Designing a minibinder against a DUF4304 domain-containing protein from Actinomyces

Target sequence: MPMTQADVRDCIAPELKEFGMRRRGLRWFWSGPEVRWSLHLTKIPRREWVSFELSGGLAAEDPGTPSSPTGSGFQLHMYLADWDIDEDVTVRMVEDLGYTALPDNTRRALLKRMVAMVCRYVSEHSTVEQLVRAYAAGEYRSSIIFKDLRRTLEGYSGCV

Starting binder sequence: SEEEIIEEVIELFEKISETFEESMSIHELNLINFVFSVITETLKKILEPNPGKKKVAIKLIDIVGKEFKDILDDEEVEFLVDALKEVLKQ

Predicted complex (target, then binder):
């Protein structure tokens, strides 16, 4: 039987918890010194797909942090679908739970590799300087960045 | 019902994706997915029973143009509005 969203949740939750993310439903939260991150697992209704969204924002105690329409503190939203997990394997292939050419045991292993990549990514993007470098390198060209965060990242680039 | 409105919104965004599938950039696809996610979580603002796809599309154009204009770039809002208008013509 194909994996369900609940099977995906149960596969990734222990690894995210071990890394130190706190869970609320299908969202996992992590706070670095200056940057907060949230991983969100959603199911595409009427489809056998899930989607992974990684959202970032400046720490909530920063008075200049812009609000998000979906919740306070997250102004950067990126989808993991294009992340490369292995040679010729992207997260998009893992998100398609109806893709029968990918055995369930292989999908579970790839999900754990994706989680390791997410955990490394958030730990390496935990300061404003790290976000500014990633922004300048074009890492967020496919992401949604709210106007206020974009302005802030560009402003820090000018100040350094 | 709220569930029926959510399904109509989902179908509308799927139709946008199908209509523009080969012409959308990755960023444009992600923008649709993001806005879809936000709107389905907050859809109580579309309160008519059995609103129909055209009324949903018109309401979404209004929401995008008013509630997202201060947080997304003008080009992103224009893309979303234009995509909704194109699907509305169908």
């Amino acid at each position: 039987m194909p994996m369900t969203q609940a099977d995906v949740r149960d596969c990734i939750a222990p690894e995210l918890k071990e890394f130190g993310m706190r869970r609320r439903g299908l969202r996992w939260f992590w706070s670095g010194p200056e940057v907060r991150w949230s991983l969100h697992l959603t199911k595409i209704p009427r489809r056998e797909w899930v989607s992974f969204e990684l959202s970032g924002g400046l720490a909530a105690e920063d008075p200049g942090t812009p609000s998000s329409p979906t919740g306070s503190g997250f102004q950067l939203h990126m989808y993991l679908a294009d992340w490369d997990i292995d040679e010729d394997v992207t997260v998009r292939m893992v998100e398609d739970l109806g893709y029968t050419a990918l055995p369930d045991n292989t999908r579970r292993a790839l999900l754990k590799r994706m989680v390791a990549m997410v955990c490394r990514y958030v730990s390496e993007h935990s300061t404003v300087e790290q976000l500014v470098r990633a922004y300048a390198a074009g890492e967020y060209r496919s992401s949604i960045i709210f106007k206020d965060l974009r302005r802030t990242l560009e402003g820090y680039s000018g100040c350094v | 019902s709220e569930e029926e409105i959510i399904e109509e919104v989902i179908e509308l965004f799927e139709k946008i994706s199908e209509t523009f599938e080969e012409s959308m950039s990755i960023h444009e696809l992600n923008l649709i997915n993001f806005v879809f996610s936000v709107i389905t979580e907050t859809l109580k603002k579309i309160l008519e029973p059995n609103p129909g796809k055209k009324k949903v599309a018109i309401k979404l154009i209004d929401i995008v143009g008013k509630e997202f204009k201060d947080i997304l770039d003008d080009e992103e809002v224009e893309f979303l509005v234009d995509a909704l208008k194109e699907v509305l013509k169908q």

All structures and binding effects here are predicted, not measured, so experiments might show something different.

1. The first mutant, E14Y/E76Q, removes two acids from the binder. E14, in helix 1, forms a salt bridge with target R47, while E76, in helix 4, only grazes target R150. The pair is predicted to be deleterious, and the starting design remains the incumbent. Y14 lies against target I44 and R47, Q76 makes no lasting contact, and binder L31 settles against target I144. The added packing may not make up for the lost attraction to the target's arginines.

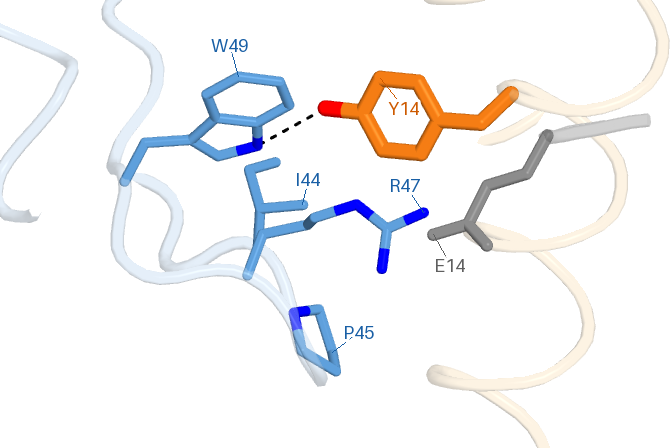
E14Y beside target I44, P45, R47 and W49, with the old side chain gray, the new one orange and target residues blue. These views use one predicted model apiece and draw its polar contacts as dashes; the discussion ignores those that don't recur across predictions.

2. In N33E/D70Y, the helix 2 residue N33 rests against target Y79, and the loop residue D70 brushes target K147. Predicted binding is greatly reduced. The calculation cannot place this mutant reliably on the target, so there are no new contacts to interpret. A charge beside Y79 could be costly, as could a bulky ring in the loop, but the two effects cannot be separated.

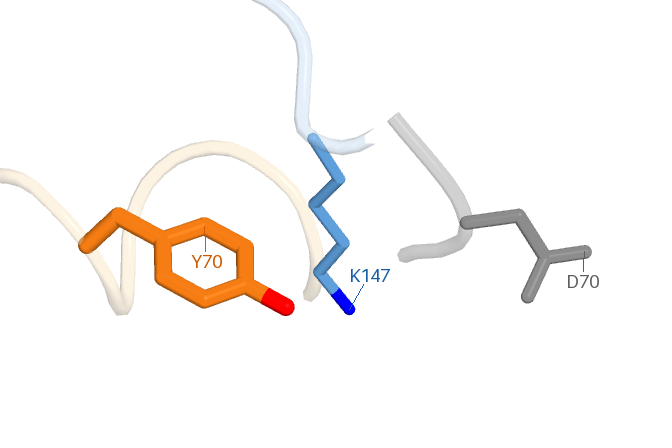
D70Y near target K147, with the mutant overlaid on the earlier design's pose.

3. I71L/L72R alters the same loop. Binder I71 contacts target P69 and F146 and makes a backbone-to-backbone hydrogen bond with target K147. Its neighbor L72 also touches F146, and its backbone bonds to K147. The calculation strongly disfavors the mutant and finds no dependable binding mode. Reshaping one hydrophobic side chain and charging the next probably disturbs both the fit around F146 and the backbone alignment.

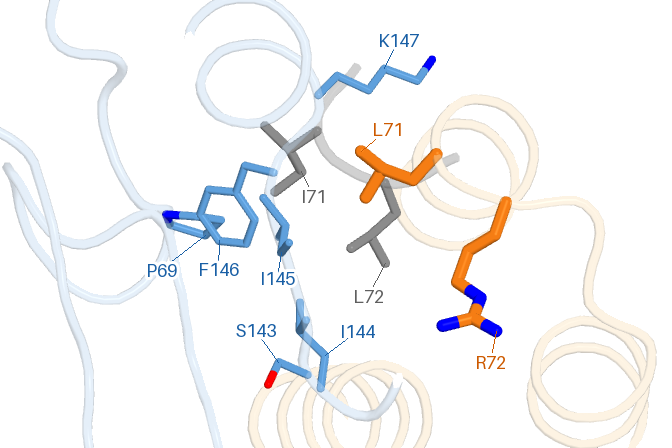
I71L/L72R superimposed on the earlier pose, near target P69, F146 and K147.

4. F36Y adds a hydroxyl to a helix 2 ring that has no persistent contact with the target. The replacement is predicted to be neutral and is not kept. Y36 just reaches target P45, and binder L31 leans on target I144. The hydroxyl seems to sit at the edge of the interface, with little to gain or disrupt.

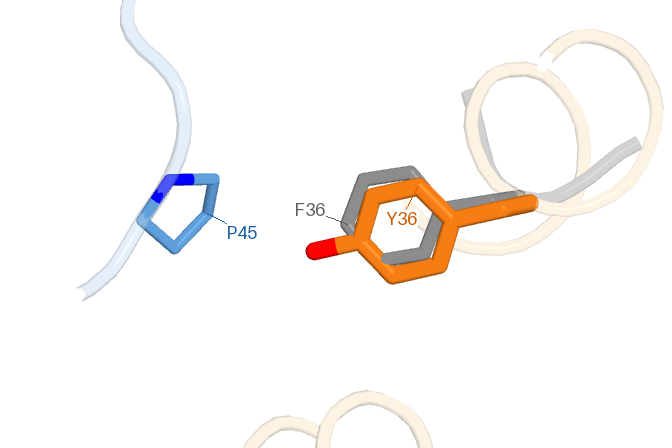
F36Y next to target P45.

5. H27D replaces a helix 2 histidine that sits against target S142 and hydrogen-bonds to the backbone of target S143. It is expected to reduce affinity sharply, and no reliable complex emerges. Here the effect belongs to one position. Aspartate is shorter, is negatively charged and normally cannot donate a side-chain hydrogen bond, so it probably reproduces neither interaction of the ring.

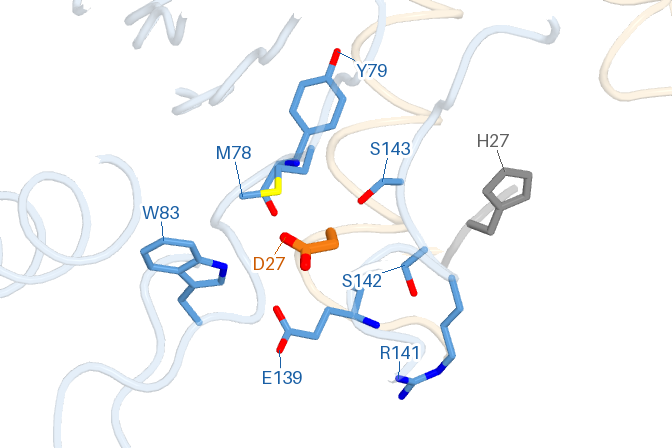
H27D overlaid on the earlier pose, with target residues including Y79, E139, S142 and S143.

6. E11N/F34D changes two helices. In helix 1, E11 has only a glancing contact with target R46. In helix 2, F34 nestles among target H77, Y79, I144 and F146, and its backbone hydrogen-bonds to Y79. The mutant is predicted to be highly deleterious, and its placement is uncertain. Putting a carboxylate in a largely aromatic, nonpolar pocket is the likelier cause, although E11N may contribute.

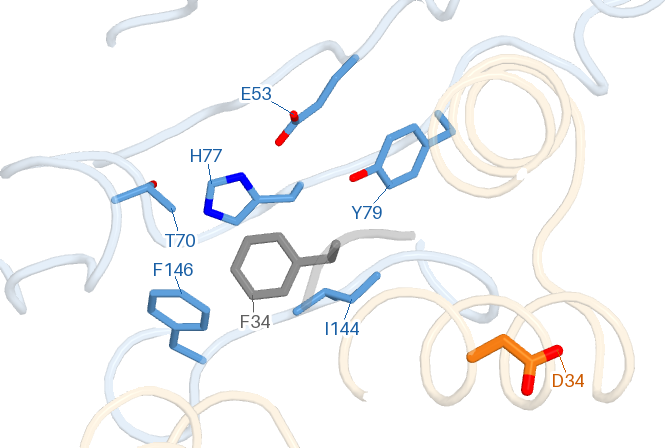
F34D among target H77, Y79, I144 and F146, shown on the earlier pose.

7. D73E lengthens a loop aspartate that forms a salt bridge with target R150. Predicted binding is improved, and this mutant becomes the incumbent. E73 pairs with both R150 and R151 of the target, although the backbone of binder L72 loses its hydrogen bond to target K147. The extra methylene plausibly lets the same charge reach further into this basic patch.

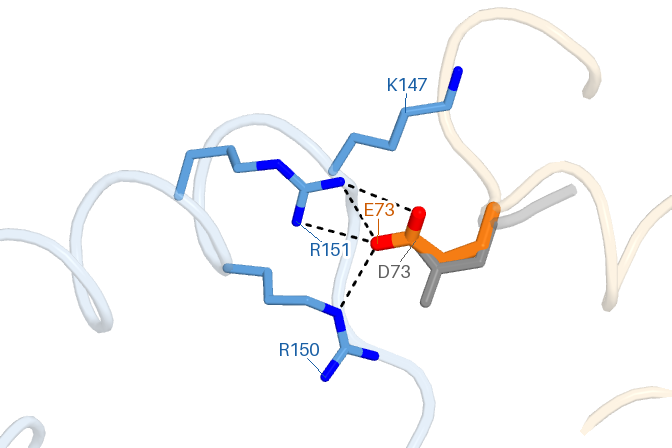
D73E with target K147, R150 and R151.

8. With E73 now in place, I10V/L31F shrinks one hydrophobic residue and enlarges another. I10, in helix 1, contacts target P45, while L31, in helix 2, lightly touches target I144. The combination is strongly disfavored by the calculation, which yields no trustworthy pose. Valine may leave a gap, or phenylalanine may crowd I144. Preserving hydrophobic character does not guarantee preserving fit.

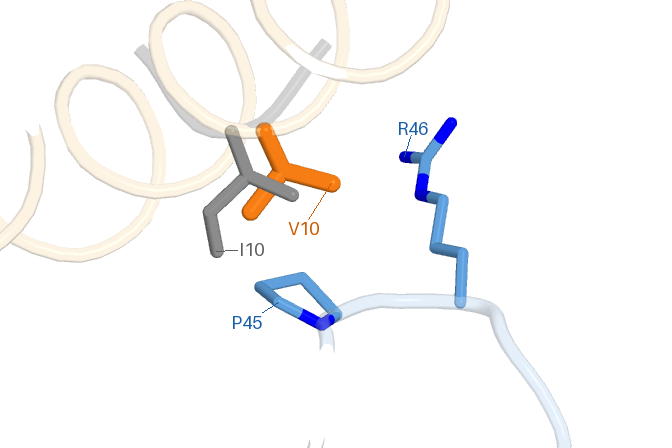
I10V near target P45 and R46.

9. D70E extends the loop acid that skims target K147. Predicted binding is essentially unchanged, so the incumbent keeps D70. E70 still makes only marginal contact with K147, and binder L31 gains packing against target I144. Unlike at position 73, the added length produces no new salt bridge, which may be why it brings no benefit.

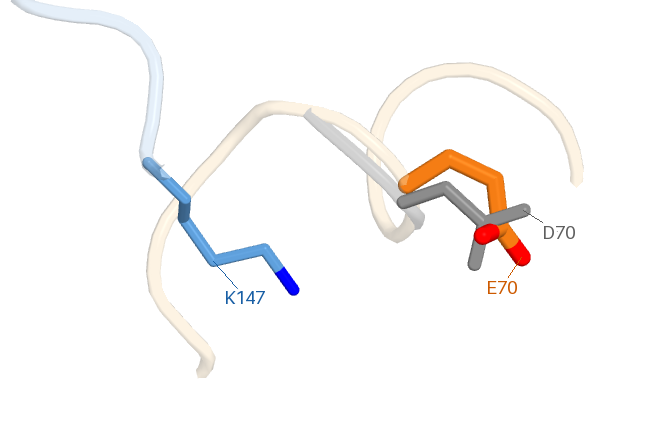
D70E beside target K147.

10. N30T changes a helix 2 asparagine that lies against target Y79 and hydrogen-bonds to the backbone of target S142. The replacement is expected to reduce affinity. T30 keeps both interactions and adds target I144, while binder L31 and F68 gain contacts with target I144 and P69, respectively. However, binder H27 loses its packing against S142, and binder E11 loses the salt bridge it makes with target R46 in the incumbent. A β-branched residue may shift the helix, trading useful contacts for less useful ones.

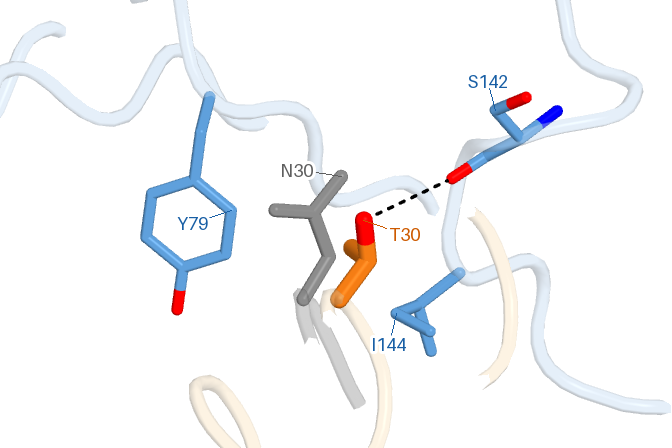
N30T with target Y79, S142 and I144.

11. F34V/E76D shortens both the binder residue in the pocket of target H77, Y79, I144 and F146 and the helix 4 acid at the fringe of target R150. Predicted binding falls steeply, and no clear binding geometry remains. Valine is nonpolar but probably too small to fill the pocket, though a contribution from E76D cannot be excluded.

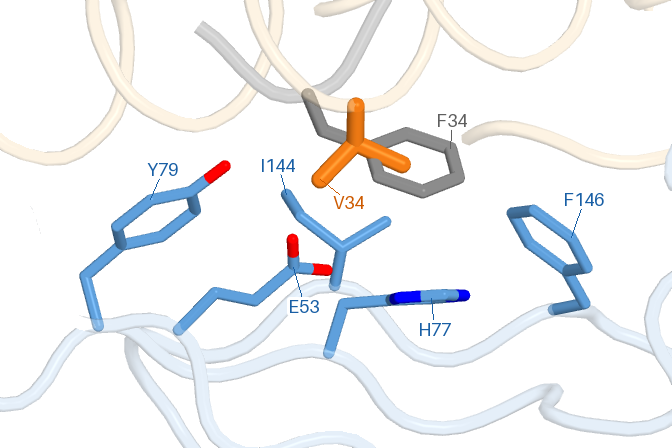
F34V amid target E53, H77, Y79, I144 and F146.

12. N33L/D70E returns to binder N33, which contacts target Y79, and binder D70, which grazes target K147. This mutant is predicted to be strongly deleterious and cannot be positioned with confidence. Because D70E alone is neutral in the same incumbent, N33L is the probable cause. Together with the second mutant, this suggests that a small, neutral, polar side chain suits the space beside Y79.

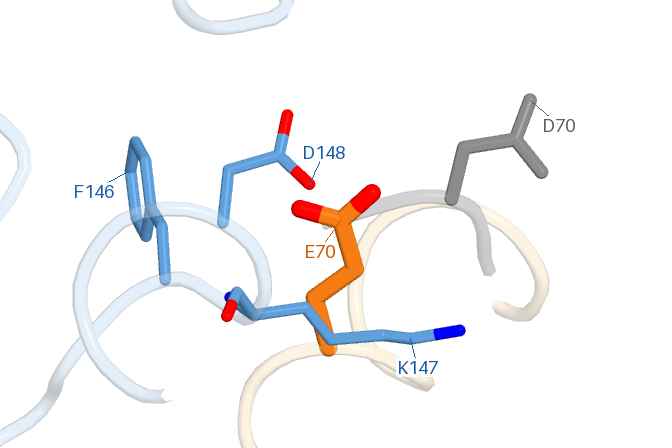
D70E near target F146, K147 and D148, with the mutant placed on the earlier pose.

13. E11R reverses the charge of a helix 1 residue that now forms a salt bridge with target R46. The calculation neither favors nor disfavors it, and the incumbent stands. R11 sits close to the like-charged R46, while binder F68 picks up a contact with target P69. These contacts do not readily explain the tolerance, although flexible side chains may ease the repulsion.

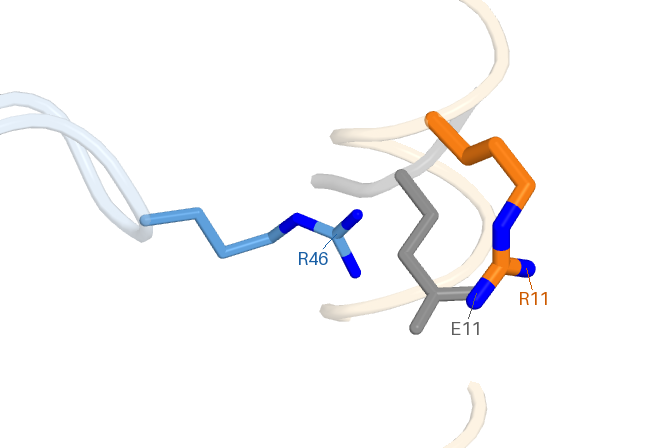
E11R beside target R46.

14. H27Y/F34E replaces two helix 2 residues: the histidine that engages target S142 and S143, and the phenylalanine surrounded by target H77, Y79, I144 and F146. A large reduction in affinity is expected, with no credible pose to inspect. Glutamate probably suits the pocket no better than aspartate, and tyrosine may be too long to preserve the histidine's hydrogen bond. Either could account for the result.

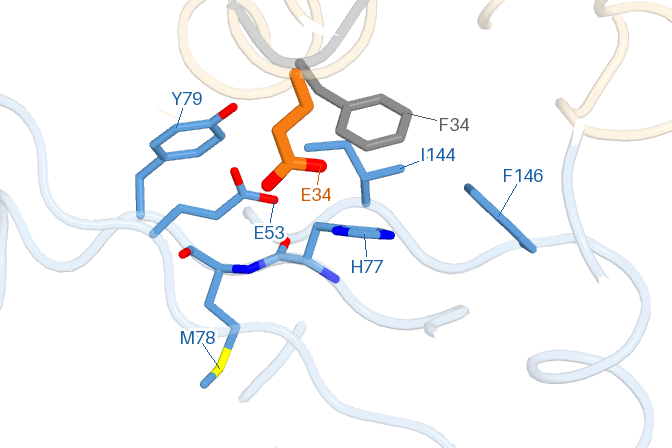
F34E superimposed on the earlier pose, among target residues including H77, Y79, I144 and F146.

15. E11D/F34W shortens the binder acid paired with target R46 and enlarges the ring held by target H77, Y79, I144 and F146. The mutant is predicted to be beneficial, and both replacements join E73 in the new incumbent. D11 retains the salt bridge, W34 retains the same packing partners and the backbone hydrogen bond to Y79, and binder I10 now contacts R46. The larger indole may fill the pocket more completely, but neither replacement is tested alone, so the gain belongs to the pair.

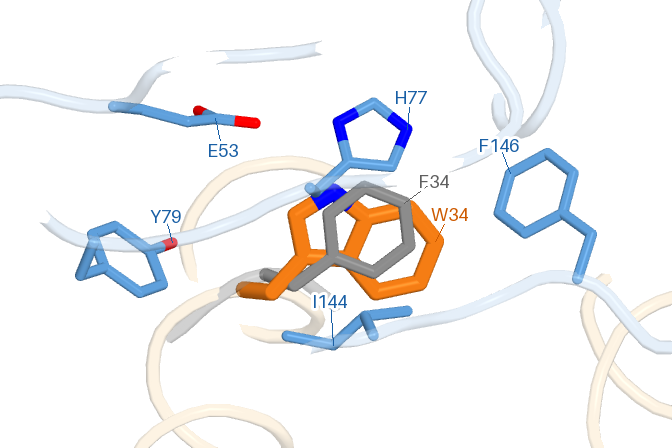
F34W with target E53, H77, Y79, I144 and F146.

16. E14G removes a helix 1 side chain that, in this incumbent, forms a salt bridge with target R46. The calculation disfavors it. G14 has no stable target contact, and packing is also lost between binder I10 and target R46 and between binder F36 and target P45. As in the first mutant, losing the acid probably matters, and glycine may also loosen the helix.

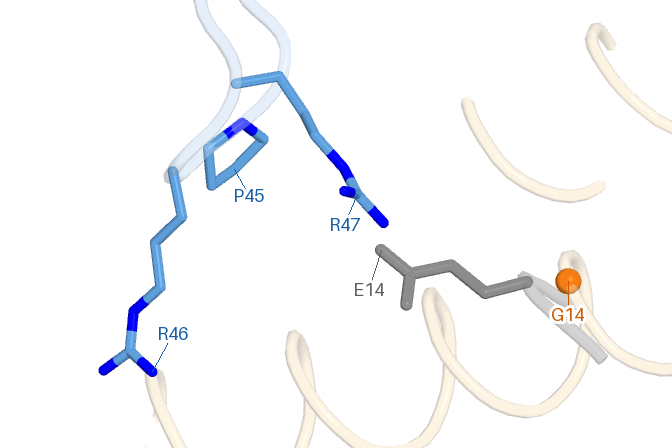
E14G near target P45, R46 and R47.

17. In I26R/E67F, the helix 2 residue I26 rests against target S142, and the helix 3 residue E67 against target P69. Predicted binding is reduced, and neither replacement is kept. R26 still touches S142 and gains a salt bridge with target D82, but it also approaches the like charge of target R92. F67 only skims P69. Repulsion and poorer packing may together outweigh the new ion pair.

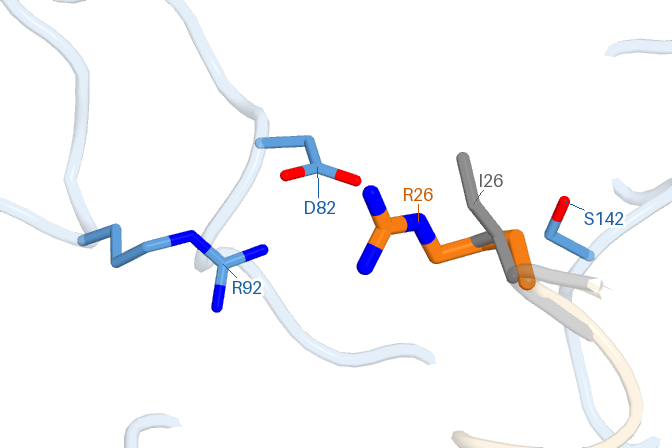
I26R with target D82, R92 and S142.

The best design overall carries E11D/F34W/D73E. Its predicted binding is greatly improved over the starting design, and its interface is modelled with confidence.

Final binder sequence: SEEEIIEEVIDLFEKISETFEESMSIHELNLINWVFSVITETLKKILEPNPGKKKVAIKLIDIVGKEFKDILEDEEVEFLVDALKEVLKQ

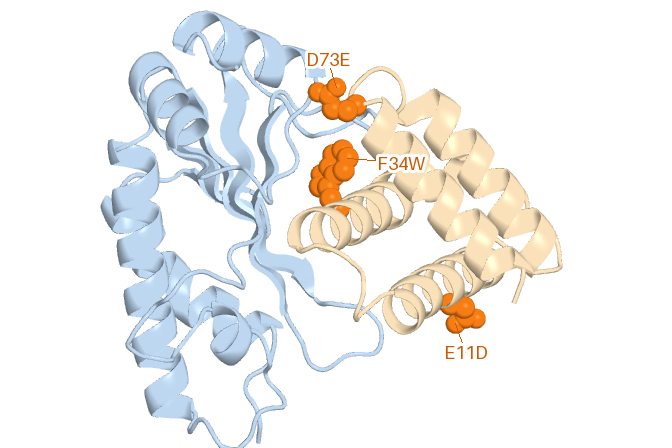
The final complex, with the target pale blue, the binder pale orange and the side chains of E11D/F34W/D73E as orange spheres.

Against this target, the predictions favor an interface built around binder helix 2. Position 34 calls for a large aromatic residue against target H77, Y79, I144 and F146, with tryptophan present in the best design. Nearby, the calculation prefers binder H27 and N30, which hydrogen-bond to the target backbone at S143 and S142, and probably the small amide of binder N33 beside target Y79.

Around this core, the predictions favor keeping the hydrophobic loop residues I71 and L72 and presenting acids to the target's arginines: glutamate at binder position 73 for R150 and R151, and at position 14 for the loop bearing R46 and R47. Binder positions 11, 36 and 70 tolerate at least some replacements.

The changes to avoid are aspartate at binder position 27, threonine at 30 and glycine at 14. With less certainty, because they come from double mutants, the predictions also argue against small or acidic residues at 34, leucine or glutamate at 33, arginine at 26 or 72, and resizing the hydrophobic residues at 10 and 31.